# Fitting a nanobody to the loops of a protein adenylyltransferase

This site on a protein adenylyltransferase poses a problem of mixed chemistry. Its loops present aromatic and aliphatic side chains alongside charged ones, so a binder has to cover greasy surface without stranding polar groups away from water. The binder here is a 125-residue nanobody (VHH).

Target sequence: MAEYNFRVNVMGMSEDVKKRREEILEIAASHGVRKTRIFGSVARGEDTPESDIDFLVEFEPDRSLIDQVALINDLEELLGRKVDVVTEKSLHWFIRDDVLREAISL

Starting nanobody: QVQLQESGGGLVQAGGSLRLSCTTSGFTYPNAINSWFRQAPGEEREFVGAIKWSSDTTDYADSVEGRFTISRDNAKNTFYLQMNSLKTEDTAVYYCARARPGSYLFRFAEGYDVWGQGTQVTVSS

The predicted pose of the binder on its target:
Amino acid sequence: MAEYNFRVNVMGMSEDVKKRREEILEIAASHGVRKTRIFGSVARGEDTPESDIDFLVEFEPDRSLIDQVALINDLEELLGRKVDVVTEKSLHWFIRDDVLREAISL
Amino acid sequence: QVQLQESGGGLVQAGGSLRLSCTTSGFTYPNAINSWFRQAPGEEREFVGAIKWSSDTTDYADSVEGRFTISRDNAKNTFYLQMNSLKTEDTAVYYCARARPGSYLFRFAEGYDVWGQGTQVTVSS
């Protein structure tokens, strides 16, 4: 029961992110992102207007923290909500598999 | 709907032991993270340790590693903080908490949306 409901919620990605998908991907690419996923409440369609939007990204090898901060700022401007950006390598081992399991590609 | 209630706090001599309980109610999701935080007067809430609901996997703050142990009893909807070799620095209000689903911020209070009311632990010298 809980597993079925969880799967349905994961397929119900937040409409805010869906309608801006192409813009999000263009911004991410401009900062050297190769792969963009979302996770957390937005990925499950369980977010509120106050919820952060969590992105899991893979940068090109030559990108730095400056690119990550700039990406956050541009996405916050686009979406009007607080955004966080993490990479797979930056995830603590305690939660890495959980985040990867729920993440949804844009 | 999720509610948390701590119990087991009290006064204990340095070097002693104390066990806290956190009883949970309401719906639980498969990868839920349950944690203990503590707060001394004038300080921010400090992460103590976390346990995953489904796997008994735990992680601890460096300051308590080797002295504190988190465990759970699913039949009782309860998880525990066993505190050994207590120090006066461990004096604080201890809170149990549940992380927002999918939160990667499990070591920080910002990652948690459900909190107990707290139980006082006082370690005297």

All structures and effects on binding are computed predictions, presumably sensible ones, and none has been measured. Numbering is sequential along each chain and follows no antibody scheme.

In the starting model, all three of the nanobody's binding loops (CDR1, CDR2 and CDR3) meet the target loop that runs from H92 to I95. Binder K52 hydrogen bonds to the backbone of target F94 and forms a salt bridge with target D98. Each variant is made from the best design so far, called the template, and is compared with it.

## CDR3 and CDR2 around target F94

The F106I mutation severely compromises predicted affinity for the target. In the template, this CDR3 phenylalanine lies against target H92, F94 and I95, whereas the variant cannot be placed reliably on the target. Isoleucine is also hydrophobic but is branched and has no flat face, which suggests that greasiness alone is not enough here.

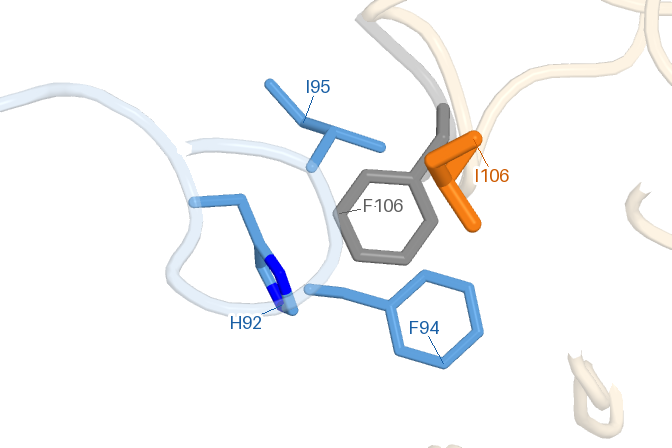
F106I beside target H92, F94 and I95, with the old side chain in gray, the new one in orange and target residues in blue. Only one of the repeated predictions is pictured each time, with dashes for its possible hydrogen bonds; some don't hold up in repeat predictions, and the text doesn't count them.

Think of Y104S+F106E as a large downgrade to predicted binding. Binder Y104, also in CDR3, normally touches target F39, D84, V86 and I95 and hydrogen bonds to D84. With both rings replaced, the model finds no convincing arrangement of the complex. A small serine and a charged glutamate are probably poor cover for this largely nonpolar surface, though their effects cannot be separated.

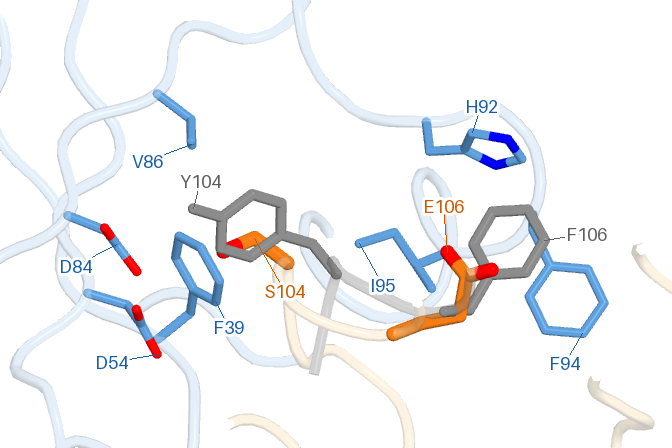
Y104S+F106E with target F39, D54, D84, V86, H92, F94 and I95.

When you put D59G into the binder, modelled affinity for the target falls. The CDR2 aspartate rests against target W93 and F94, and the glycine variant has no well-defined binding position. Removing the side chain may take support from those rings and loosen the binder's backbone.

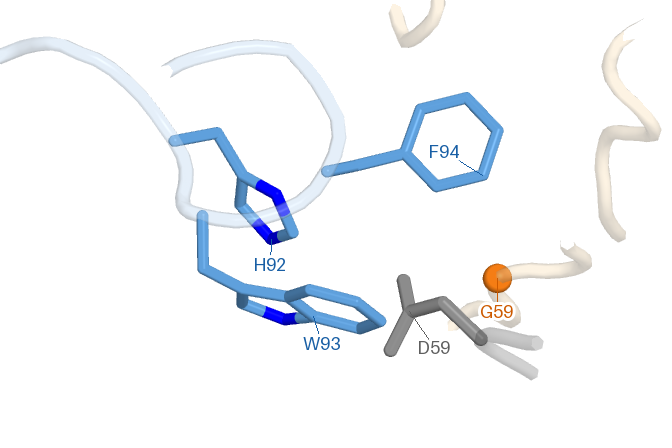
D59G next to target H92, W93 and F94.

The prediction for A50I places it far below the template. The methyl group of A50, in CDR2, meets target F94, and with isoleucine the docking becomes uncertain. A likely reading is that the larger side chain takes up room that the target's ring needs.

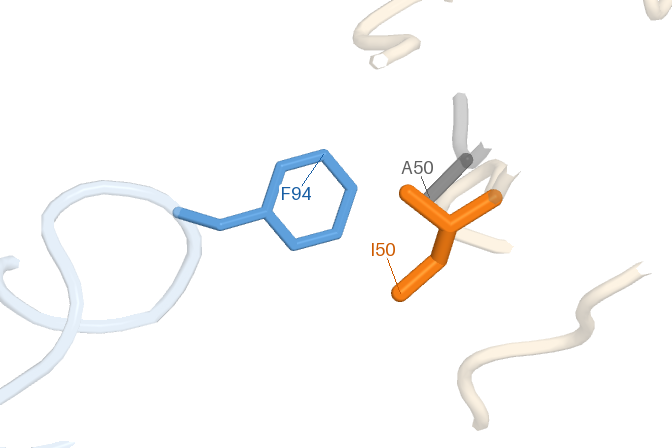
A50I and target F94.

The F106H mutation boosts predicted affinity for the target. Histidine keeps the same partners as phenylalanine, namely target H92, F94 and I95. Set beside the isoleucine result, this suggests that a flat ring matters, and that a smaller, more polar one may suit the neighborhood of H92. No new hydrogen bond appears to explain the gain. F106H joins the template.

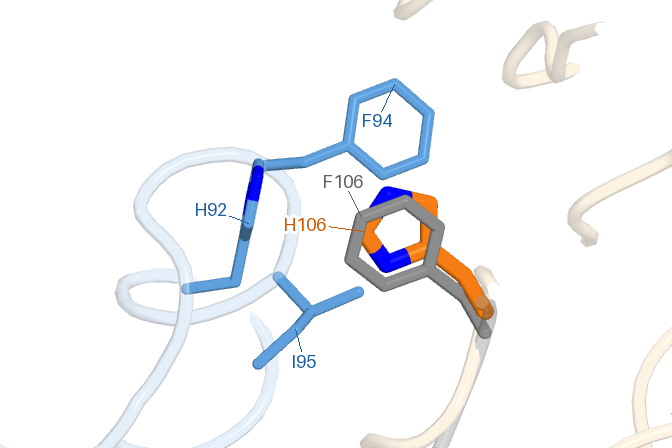
F106H among target H92, F94 and I95.

## The CDR1 and CDR2 flanks

N31D is best thought of as a neutral change for predicted binding. In the current template, N31 of CDR1 touches target D98, while the aspartate makes no lasting contact. Two acidic groups would tend to avoid each other, but the lost contact appears to be worth little. The template keeps N31.

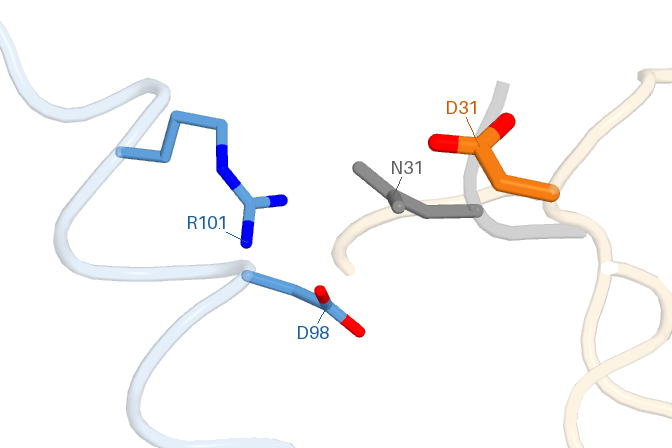
N31D with the target's D98 and R101.

With F27W in the binder, expected affinity holds. This CDR1 phenylalanine touches target A2 in the starting model but has no stable partner in the current template, and tryptophan finds none either. The larger ring seems to have nothing to cover, and it is not adopted.

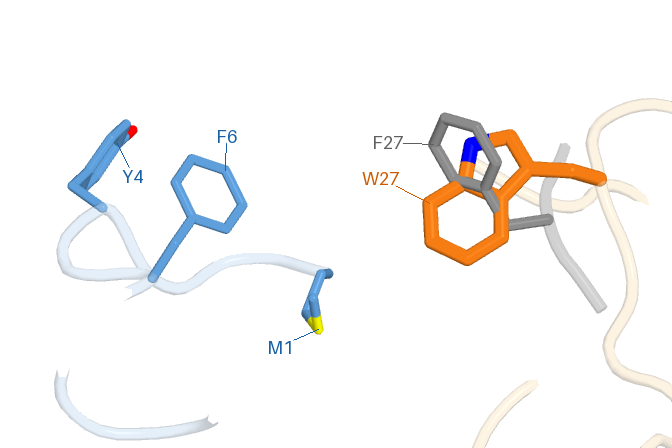
F27W near target M1, Y4 and F6.

Modelling D56G against the target places it about level with the template. Neither aspartate nor glycine engages the target consistently from this CDR2 position, which may be why the side chain is dispensable here, unlike that of binder D59. The template is unchanged.

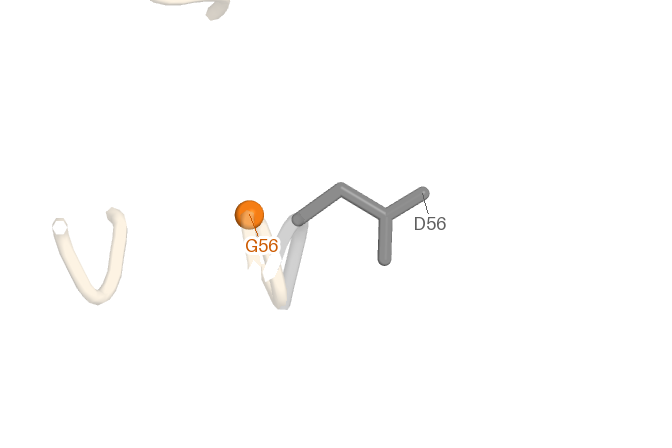
D56G, with no target residue close enough to be drawn.

## Along CDR3 and toward target R44

The P101R mutation is predicted to boost affinity for the target. The CDR3 proline offers a backbone hydrogen bond to target R44. Arginine instead lies against target R44 and E46 and forms a salt bridge with E46. It also brings its positive charge close to that of R44, but the salt bridge and added packing apparently outweigh the repulsion. P101R is carried forward with F106H.

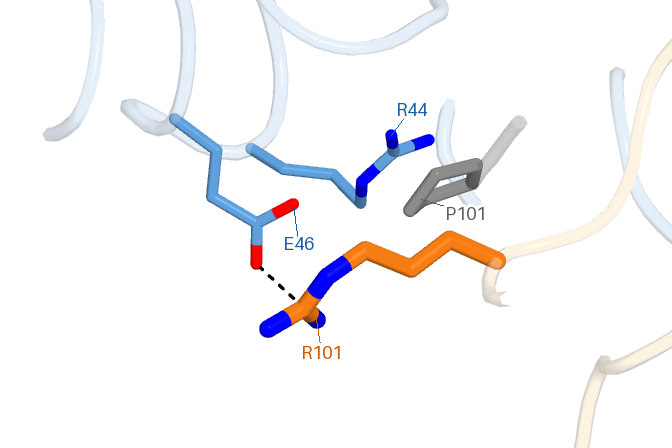
P101R beside target R44 and E46.

Think of G111S as a downgrade to computed binding. Neither residue at this CDR3 position holds a contact with the target. Elsewhere, binder R101 gains a backbone hydrogen bond to target R44 and stops packing against target E46. Serine may alter a loop shape that glycine permits, but these shifts do not clearly explain the loss.

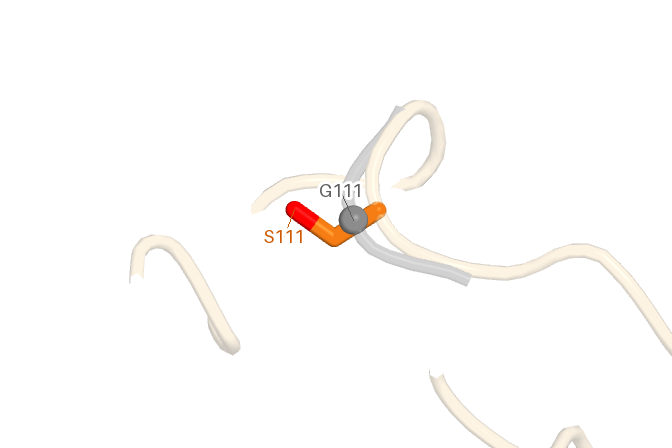
G111S, with no target residue within drawing range.

## The residues facing target W93 to I95

When you put I33G+Y104I into the binder, predicted affinity falls steeply. In the template, I33 of CDR1 touches target F94, while Y104 covers target F39, V86 and I95 and hydrogen bonds to target D84. The variant yields no trustworthy complex. One change strips away a nonpolar side chain and the other removes a ring and its hydroxyl, so either or both could be responsible.

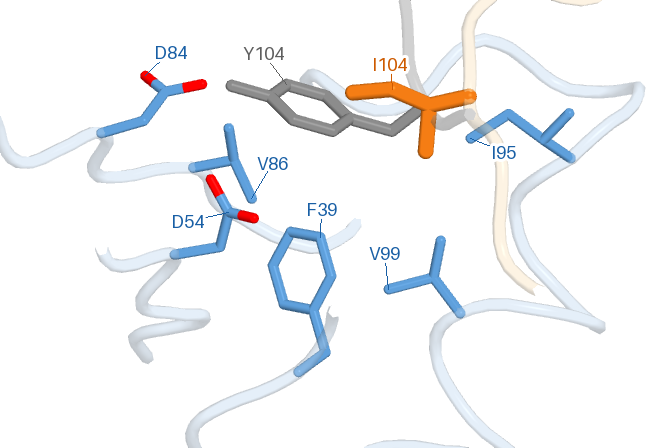
Y104I with target F39, D54, D84, V86, I95 and V99.

In the predictions, D59T lands far below the template. Threonine still touches target W93 and F94, just as aspartate does, so the contacts do not account for the drop. Since glycine also loses ground here, the position may depend on aspartate's particular shape or charge.

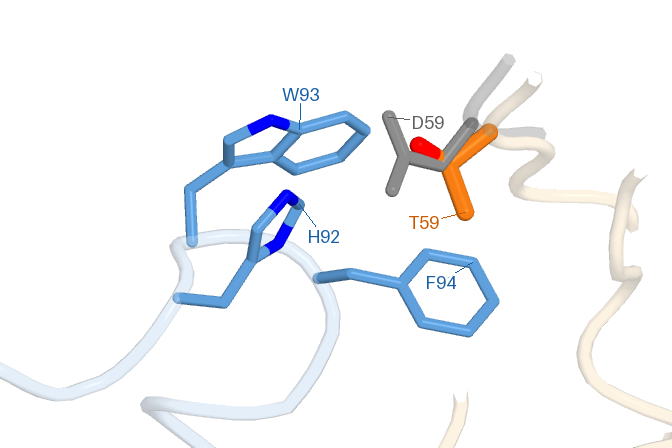
D59T alongside target H92, W93 and F94.

The S103A mutation greatly compromises modelled affinity. Serine and alanine alike only graze target I95, but binder R101 moves away from target R44 and loses its packing against both R44 and target E46. The serine hydroxyl may help hold CDR3 in shape, which would let a residue with little direct contact matter a great deal.

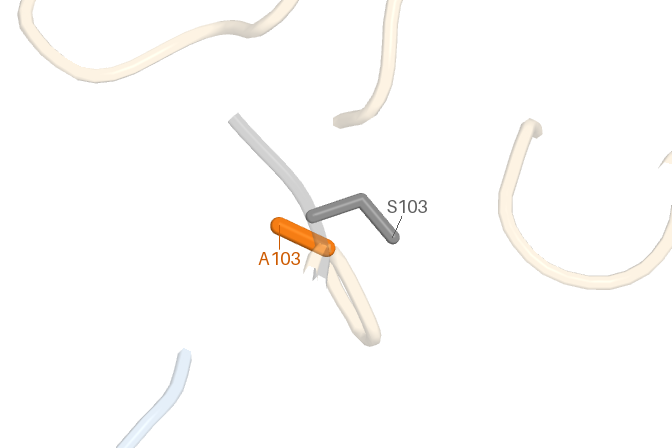
S103A, with no target residue near enough to show.

Regard D56G+T57I as a major downgrade to expected binding. Position 56 stays free of the target, and isoleucine at CDR2 position 57 keeps threonine's contacts with target W93 and F94. Farther off, packing is lost between binder R101 and target E46, and between binder Y104 and target I95. D56G alone is neutral on an earlier template, so suspicion falls on T57I, whose extra bulk might shift the nanobody. A joint effect remains possible.

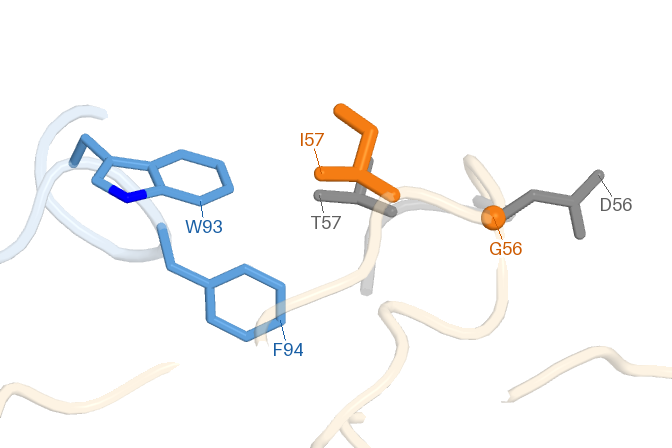
D56G+T57I with target W93 and F94.

Once A50W+D59T goes into the binder, computed affinity falls sharply. The template's A50 and D59 both meet target F94, and D59 also meets target W93, but the variant settles into no dependable position. D59T is already very costly alone, so the share due to tryptophan is unknown, although crowding of F94 is plausible.

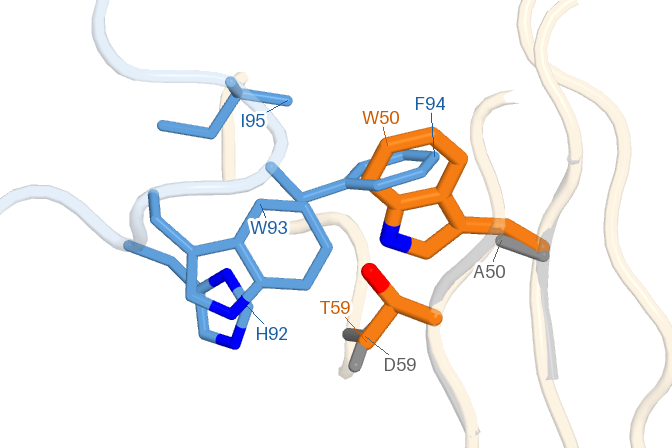
A50W+D59T laid onto the earlier design's pose, with target H92, W93, F94 and I95.

Modelling of A50P places it below the template. Proline still touches target F94, but binder T57 loses that ring, and binder R101 loses its packing and salt bridge with target E46. New contacts from binder N31 to target D98 and from binder D59 to target H92 evidently do not compensate. Every replacement tried at position 50 is larger than alanine, which fits the idea of a tight space, and proline may also strain the backbone.

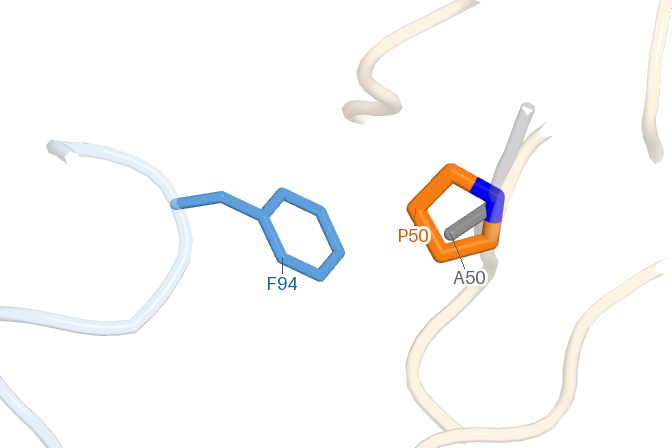
A50P next to target F94.

## Neighboring positions in CDR2 and CDR3

The S54A+A99L pair boosts predicted affinity for the target. Neither position 54 in CDR2 nor position 99 in CDR3 has a persistent target contact, before or after. However, binder Y104 now reaches target L91, and binder R101 gains a backbone hydrogen bond to target R44 while giving up packing on target E46. Its salt bridge survives. The pair may act by adjusting loop shape, and neither change can be credited alone. Both enter the template.

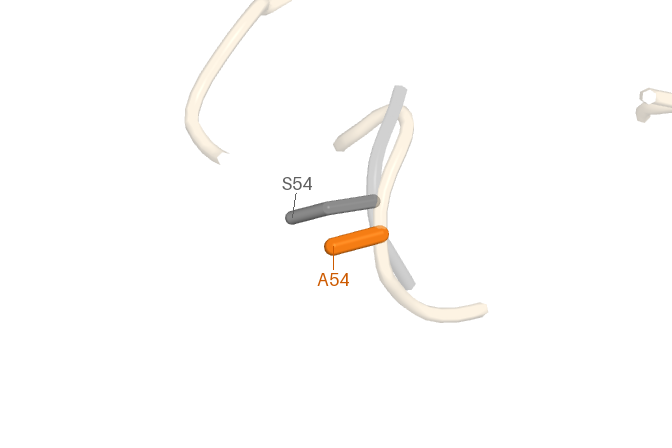
S54A, with no target residue close enough to appear.

Think of L105R as a neutral change for modelled binding. Although it lies between binder Y104 and H106, neither leucine nor arginine keeps in touch with the target. The side chain probably points away from the interface, where a charge is easily tolerated. The template keeps L105.

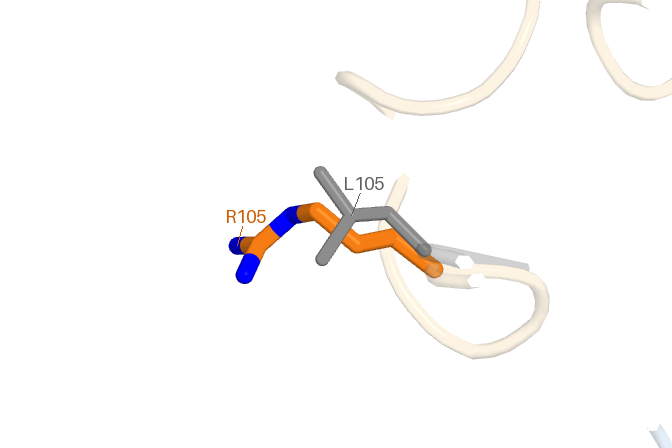
L105R, with no target residue near enough to be drawn.

## The interface as a whole

The best design overall carries S54A+A99L+P101R+F106H. It is predicted to bind far better than the starting nanobody, and its interface is modelled with moderate confidence.

Final nanobody: QVQLQESGGGLVQAGGSLRLSCTTSGFTYPNAINSWFRQAPGEEREFVGAIKWASDTTDYADSVEGRFTISRDNAKNTFYLQMNSLKTEDTAVYYCARLRRGSYLHRFAEGYDVWGQGTQVTVSS

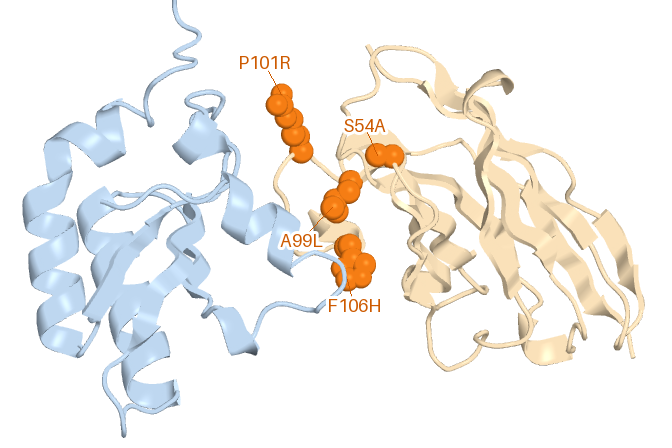
The whole final complex, with the target in pale blue, the binder in pale orange and side chains that differ from the start as orange spheres.

The predictions favor a close fit around target F94, made by binder I33, A50, K52, T57, D59 and H106. Among the residues tried, they prefer a small alanine at 50, threonine at 57, aspartate at 59 and a flat ring at 106, where histidine outdoes phenylalanine. K52 supplies a hydrogen bond and a salt bridge, though no variant tests it.

In CDR3, the favored designs keep tyrosine at 104, with its ring on nonpolar surface and a hydrogen bond to target D84, although Y104 and I33 are changed only alongside other residues. They also have arginine at 101 to pair with target E46, retain S103 and G111, and take A54 and L99 together, probably for loop shape.

The predictions argue against adding bulk at 50 or 57, replacing D59, and removing the rings at 104 and 106. The substitutions tried singly at binder positions 27, 31, 56 and 105 make little predicted difference, but a lack of direct contact is no guarantee that a position is free to change.